Mutating a nanobody against an arsenate reductase

The target is arsenate reductase from Chryseobacterium koreense: MITLLHNNSCSKSRCVFDYLEAEKIPYELVDFVNHPVSEQFLKSVLQKLNLPVEALIRKNEMLFQEQFAQKDISEEEWIKILIENPELMQRPILIKEEAAIIGRPFEKVVEFLKK

The starting nanobody, numbered sequentially like the target: QVQLQESGGGLVQPGGSLRLSCAASGRTSNIDAASWFRQAPGKEREFVATALWRRDYSFYADSVQGRFTVSRDNAKNTVYLQMNSLKPEDTAVYYCAILLDDPDKDNSLYWGQGTQVTVSS

Structure prediction before any mutation:
Amino acid sequence: MITLLHNNSCSKSRCVFDYLEAEKIPYELVDFVNHPVSEQFLKSVLQKLNLPVEALIRKNEMLFQEQFAQKDISEEEWIKILIENPELMQRPILIKEEAAIIGRPFEKVVEFLKK
Amino acid sequence: QVQLQESGGGLVQPGGSLRLSCAASGRTSNIDAASWFRQAPGKEREFVATALWRRDYSFYADSVQGRFTVSRDNAKNTVYLQMNSLKPEDTAVYYCAILLDDPDKDNSLYWGQGTQVTVSS
């Protein structure tokens, strides 16, 4: 079962959504902007990504630059910040049982989901 | 920063064929995918086909699978839609869309102006 962390206002996220629909790949959609995920869930995603929390931070966002860029923030605190401020969270993310990827560039999505 | 020029639309009889072209110019060094969408009168815009730019892989909506073929010419920054066995329900404005590989932006999708395809006897 594939889980897609999705934001409908994001072009890359919509393209991955279209791909899953067109190829009839079963998936569960998680709209993390309108229905915040738990800390436990995001921690599990980071473990499956095998990436530091910094990889999920959208550093070009004005909120990041104004409020967070000059602070020394722990990973635990970043997890809370990303849940509370979903515009900062990198997307799309595709999640399998034991692995996950950030869905950029699109060719990584195709490779990740190969049969 | 990207300009898209579509061509190839027109009036065709059922069972006929058309080939749409969409040429991208401007800042085109980081194209990730090229897509076709369509919008019929009174309906929402719907996905038709996508070609990956850096890998020979394409995918299609069910309604056009086996009849339409998307392709691209990377040297010309052009994506094509070959439409065969056209049906009246294929009548729509067809839009080209180009997705750039920009990891930090939500809105990296660029649209053409659309080209009308009409399938009528």

All structures and effects on binding here are a model's predictions, not measurements.

What does D32I/Y57L do to the starting design? The binder's Asp32 forms a salt bridge with target Lys12, rests on Pro105 and Phe106, and hydrogen-bonds to the Phe106 backbone. Its Tyr57 lies against target Tyr19 and Val110 and hydrogen-bonds to Glu23.

Result: The design ranks much lower, with no reliable placement on the target. Neither new side chain can form hydrogen bonds, which may explain the drop.

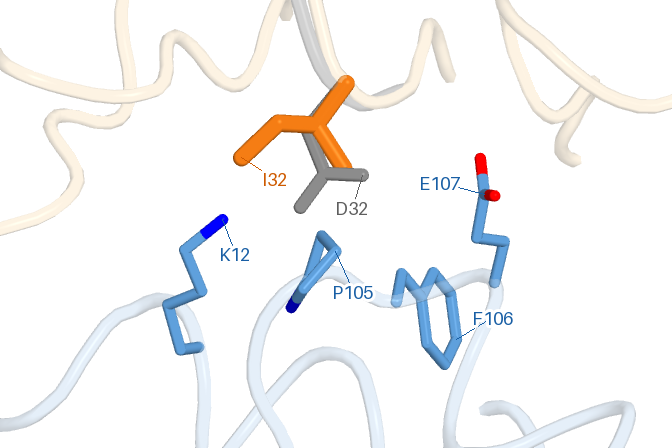
D32I laid onto the earlier pose near target Lys12, Pro105 and Phe106, with the old side chain gray, the new one orange and target residues blue. Only one of the repeated predictions is pictured each time, with dashes for its possible hydrogen bonds; the text follows the consensus of the predictions, so the two can differ.

How does L109Q fare? Leu109, in the binder's CDR3 loop, only grazes target Ser11.

Result: It ranks higher and becomes the best design so far. Gln109 settles against Ser11, and the binder's neighboring Ser108 gains hydrogen bonds to the same serine. A polar side chain probably suits this polar spot better than leucine.

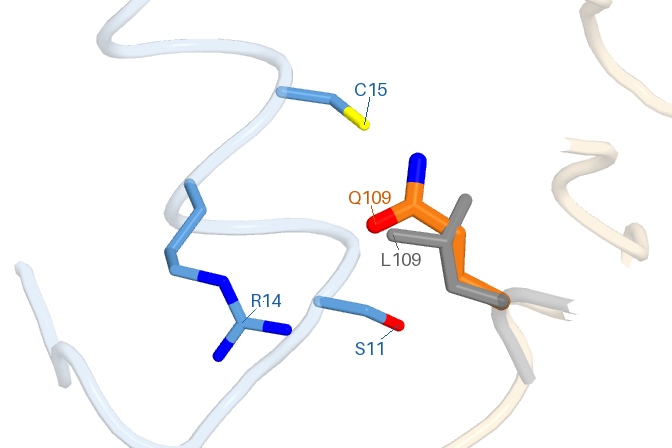
L109Q beside target Ser11, Arg14 and Cys15.

What happens when T50V/D101W/S108L is added? The binder's Thr50 brushes target Phe106, Asp101 lightly meets Lys12 and Pro105, and Ser108 hydrogen-bonds to Ser11.

Result: This design is far inferior by the score, and its position is uncertain. A bulky tryptophan or the lost serine hydroxyl could be responsible, but the three mutations cannot be separated.

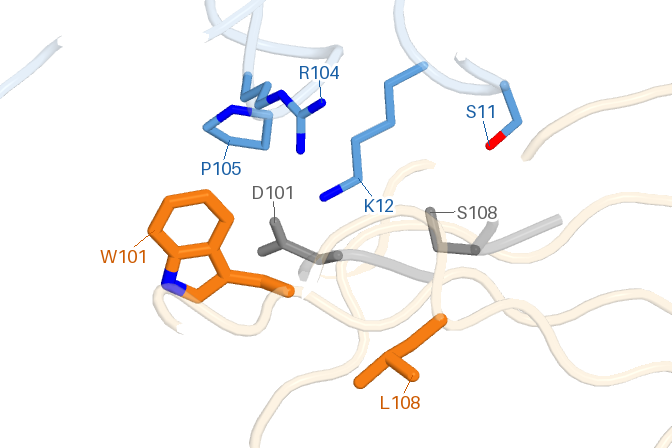
D101W and S108L near target Ser11, Lys12, Arg104 and Pro105.

What about D32I/Y57F? The binder's Asp32 engages target Lys12, Pro105 and Phe106, while Tyr57 contacts Tyr19, Val110 and Glu23.

Result: It ranks far lower and has no trustworthy binding mode. Phenylalanine preserves the ring at 57, so suspicion falls on D32I, shared with the first design.

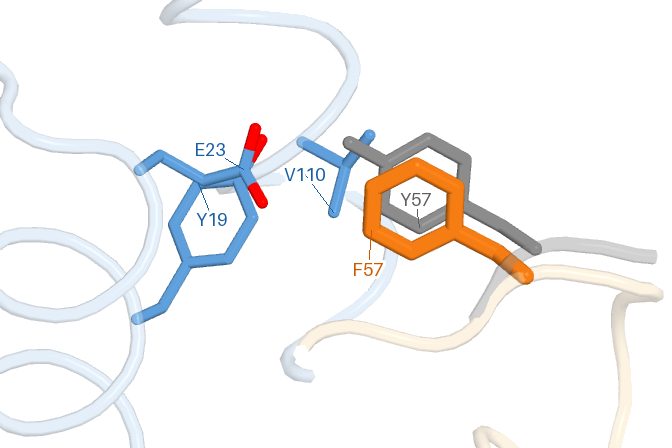
Y57F near target Tyr19, Glu23 and Val110.

How does L52M/F59I compare? In the binder's CDR2, Leu52 sits against target Phe106 and Glu107, and Phe59 covers Tyr19, Ala22 and Phe106.

Result: The pair is much inferior by the score, and the model cannot dock it with confidence. Both replacements are hydrophobic, so shape may matter here, as with the flat ring of Phe59.

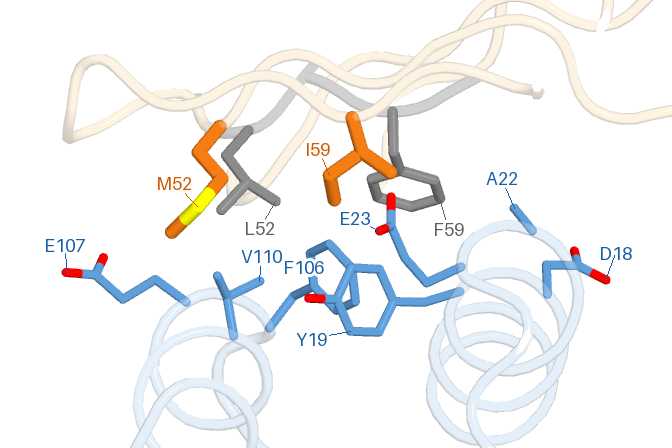
F59I and L52M among target Tyr19, Ala22, Phe106 and Glu107.

What comes of R55V/Q109R? The binder's Arg55 pairs with target Glu111 but lies near the like-charged Lys114. Gln109 rests on target Ser11.

Result: The ranking is about level, so the best design so far stays. Val55 leans on Glu107, Arg109 just reaches Ser11 and Cys15, and the binder's Ser108 loses its bonds to Ser11. Giving up a salt bridge while escaping a repulsion may roughly balance.

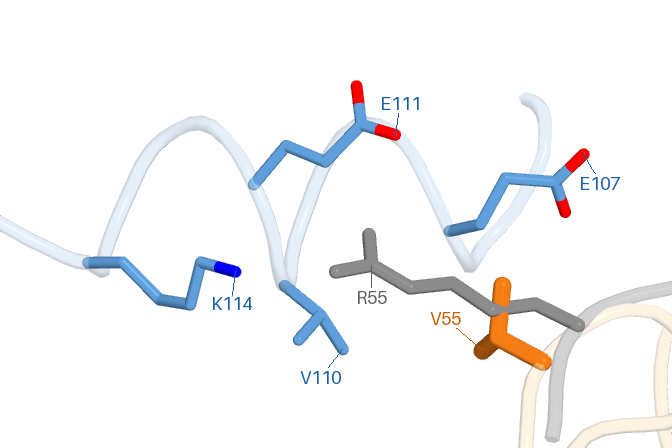
R55V near target Glu107, Glu111 and Lys114.

Where does D32T/L52H/R54L land? The binder's Asp32 bonds to target Lys12 and the Phe106 backbone, Leu52 contacts Phe106 and Glu107, and Arg54 forms a salt bridge with Glu107.

Result: It lands much lower, without a dependable pose. Removing two charge pairs while making a hydrophobic contact polar is plausibly too much, and again a design lacking Asp32 does poorly.

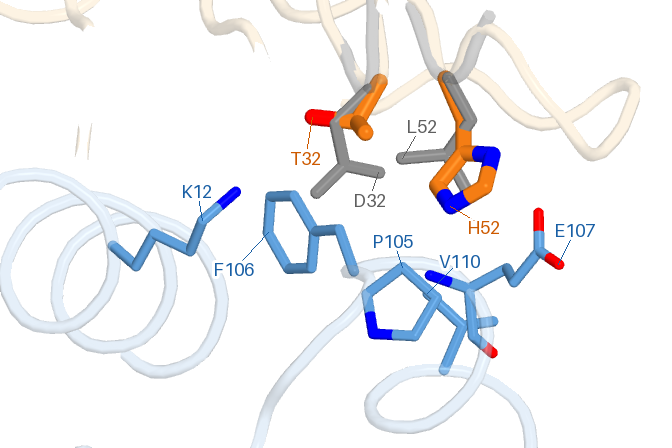
D32T and L52H laid onto the earlier pose near target Lys12, Phe106 and Glu107.

What is the effect of L100V? The binder's Leu100 hydrogen-bonds to target Lys12 through its backbone.

Result: The rank is essentially unchanged, and the mutation is not kept. Val100 makes the same bond, which presumably depends little on the side chain.

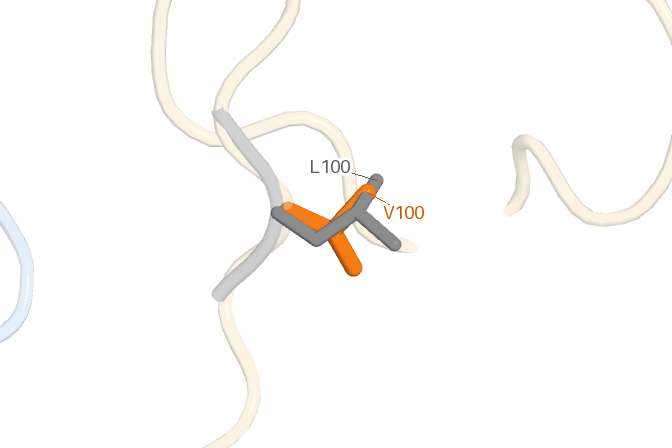
L100V, with no target residue close enough to be drawn.

How does R54S/L99M/K105D do? The binder's Arg54 pairs with target Glu107, Leu99 lies against Ser11, Lys12 and Cys15, and the Lys105 backbone bonds to Arg104.

Result: It roughly ties and is set aside. Ser54 hydrogen-bonds to Glu107, Met99 keeps Ser11 and Lys12, and Asp105 only skims Lys12 and Arg104. The binder's Ser108 switches its bonding from Ser11 to Lys12. The substitute contacts seem to make up for those lost.

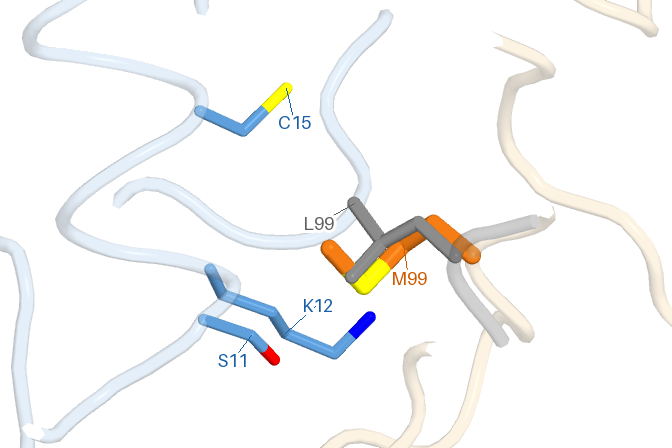
L99M beside target Ser11, Lys12 and Cys15.

What follows from L99K/D104T? The binder's Leu99 nestles against target Ser11, Lys12 and Cys15, and Asp104 rests on Asn60.

Result: The design ranks far lower, and no convincing complex emerges. Lysine would put positive charge beside target Lys12, a likely problem, though D104T may contribute.

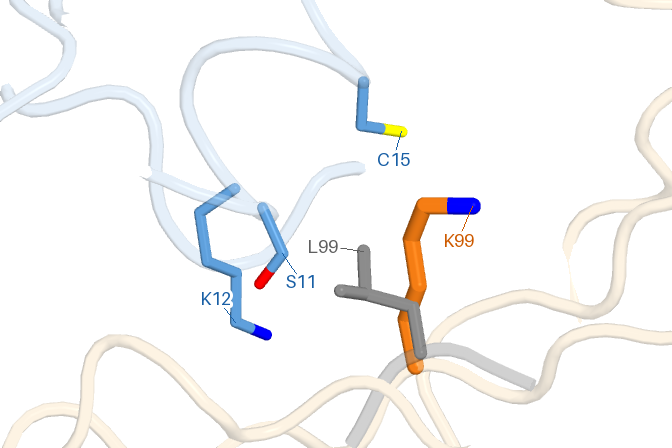
L99K beside target Ser11, Lys12 and Cys15.

What does A33V/N107D change? Ala33, in the binder's CDR1, scarcely reaches target Phe106, and Asn107, in CDR3, scarcely reaches Ser11.

Result: The design is far superior by the score, and both mutations carry forward. Val33 now presses on Phe106, and Asp107 sits at the edge of Cys10, Ser11 and Arg91. The binder's Phe59 gains contact with target Asp18, although CDR3 loses some backbone hydrogen bonds. Valine may fill a gap while aspartate complements a positive patch, but neither is tested alone.

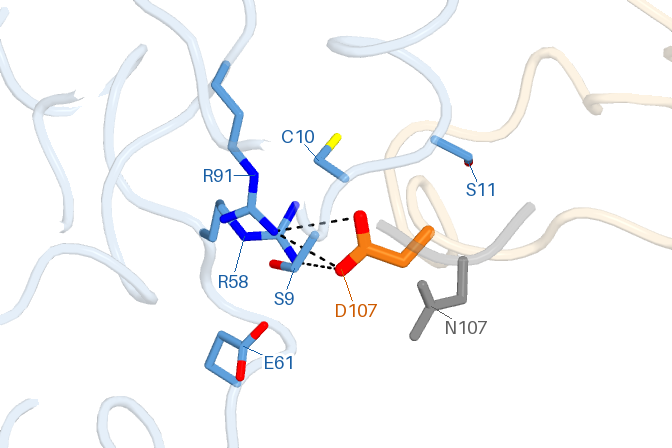
N107D near target Cys10, Ser11, Arg58 and Arg91.

And L99M by itself? In the best design so far, Leu99 still contacts target Ser11, Lys12 and Cys15.

Result: It ranks about the same and is not adopted. Met99 keeps those contacts, so it appears a fair hydrophobic stand-in. The binder's Asp32 loses its salt bridge to Lys12, hinting that this bridge is not the whole value of that aspartate.

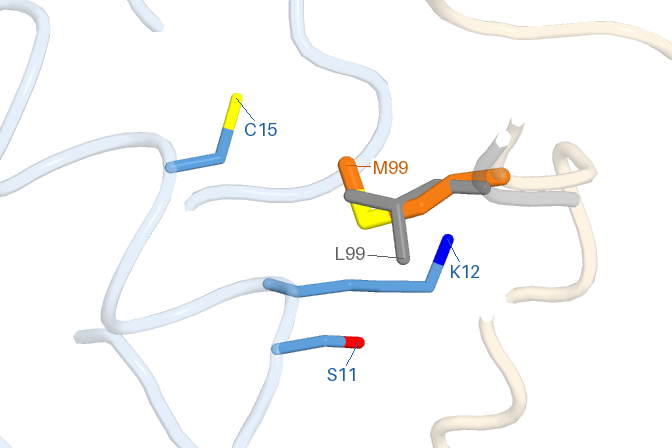
L99M with target Ser11, Lys12 and Cys15.

How about L99M/D104N? Alongside Leu99's contacts with target Ser11, Lys12 and Cys15, the binder's Asp104 has a backbone hydrogen bond to Asn60.

Result: Again the rank holds steady, and neither mutation is kept. Met99 retains the contacts, while Asn104 only brushes Asn60. The binder's Asp106 loses salt bridges to target Arg58 and Arg104, as Asp107 gains one to Arg104 and a backbone bond to Ser11, perhaps an even trade.

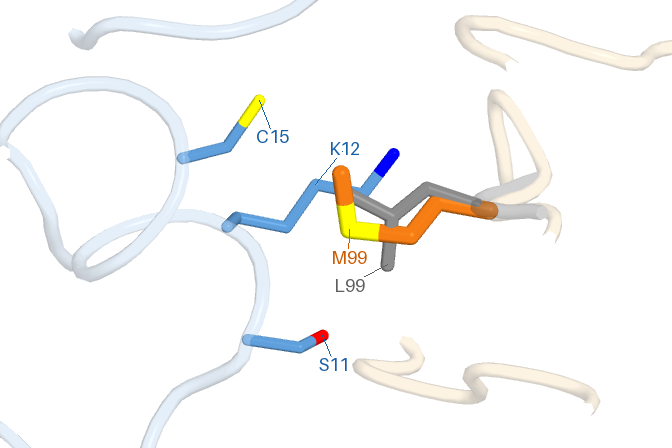
L99M among target Ser11, Lys12 and Cys15.

What does S29F/V33A/S108P bring? The binder's Ser29 and Ser108 have no lasting target contact at this stage, and Val33 presses on Phe106.

Result: It ranks much lower, with its placement in doubt. Shrinking Val33 presumably weakens the packing, but earlier designs dock with alanine there, so the new phenylalanine or a proline-stiffened CDR3 may share the blame.

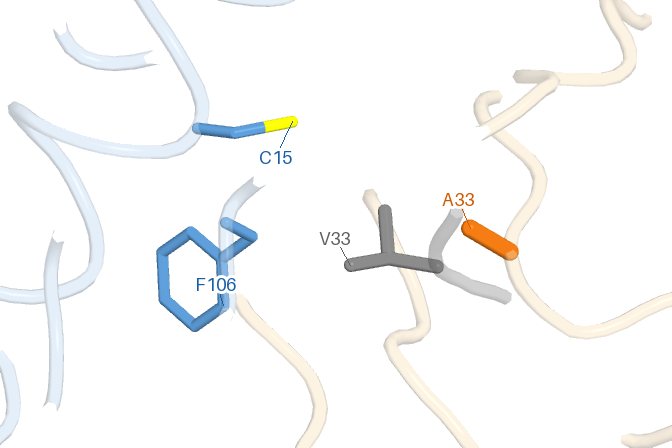
V33A near target Cys15 and Phe106.

How does Y57F/L100F/D104N rank? The binder's Tyr57 lies on target Tyr19 and Val110 and bonds to Glu23, while the backbones of Leu100 and Asp104 bond to Lys12 and Asn60, respectively.

Result: It ranks higher and becomes the best design so far. Phe57 keeps the packing without the Glu23 bond, Phe100 keeps the backbone bond, and Asn104 only grazes Asn60. The binder's Asp107 gains contact with target Cys10 and a backbone bond to Ser11, while Asp106 loses its bridges to Arg58 and Arg104. The contacts do not clearly explain the gain, but tolerance of Phe57 points further to D32I in the earlier pairing.

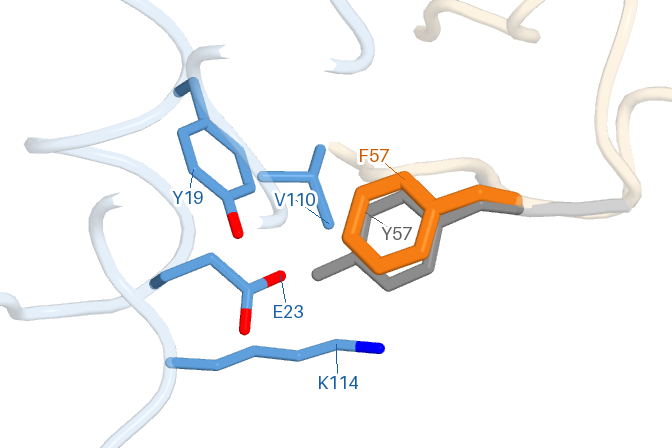
Y57F beside target Tyr19, Glu23 and Val110.

What happens with R54S/R55E/N104D? The binder's Arg54 and Arg55 form salt bridges with target Glu107 and Glu111, respectively, and Asn104 lightly meets Asn60.

Result: The design is far inferior by the score, and the binder shifts. Ser54 just reaches Lys12, Glu55 moves onto Pro105 and Phe106, and Asp104 has no stable contact. The binder's Asp32 and Val33 lose their hold on that target stretch. Each arginine was replaced earlier without overall loss, so removing both, or adding an acid near the target's glutamates, is the likely cause.

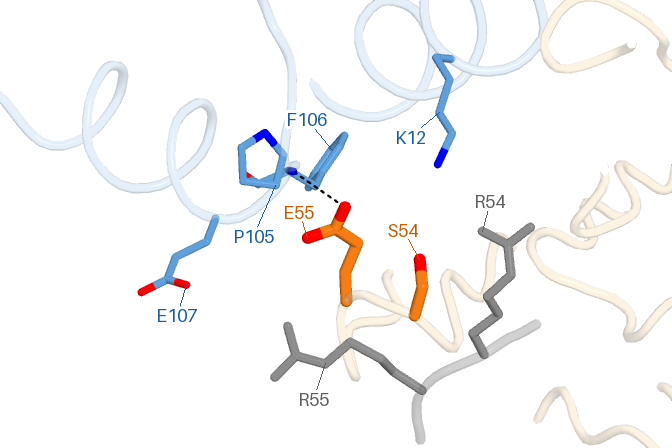
R55E and R54S near target Lys12, Pro105, Phe106 and Glu107, with the old binder laid onto the new pose.

The best design overall carries A33V/Y57F/L100F/D104N/N107D/L109Q, ranks far higher than the start and has a confidently predicted interface: QVQLQESGGGLVQPGGSLRLSCAASGRTSNIDVASWFRQAPGKEREFVATALWRRDFSFYADSVQGRFTVSRDNAKNTVYLQMNSLKPEDTAVYYCAILFDDPNKDDSQYWGQGTQVTVSS

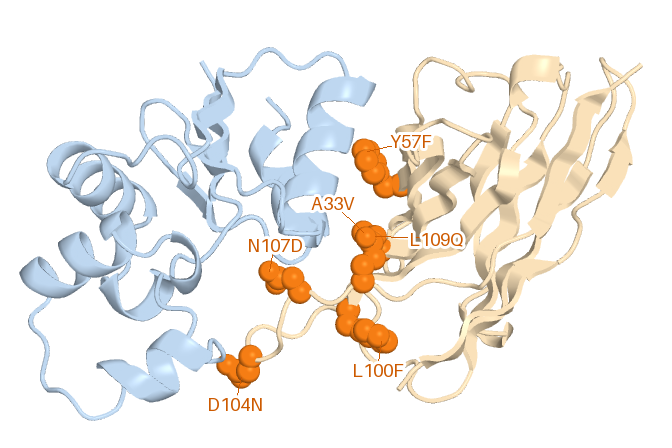
The final complex, with the target pale blue, the binder pale orange and side chains that differ from the start as orange spheres.

What does this target want from a binder? The predictions favor hydrophobic cover for target Phe106 and Tyr19, supplied by Val33, Leu52 and aromatic rings at binder positions 57 and 59. They favor Asp32 beside target Lys12 and the Phe106 backbone, and an acid in CDR3, finally Asp107, facing target Arg58, Arg91 and Arg104. At least one arginine at binder position 54 or 55 seems useful opposite Glu107 and Glu111. Near target Ser11, the model prefers glutamine to leucine at binder position 109 and accepts leucine or methionine at 99. Position 100 bonds through its backbone and tolerates several hydrophobic side chains.

The predictions argue against replacing Asp32, changing Leu52 and Phe59 together, or putting lysine at 99, glutamate at 55, or leucine or proline at 108. These cautions all come from combined mutations, so each remains an inference.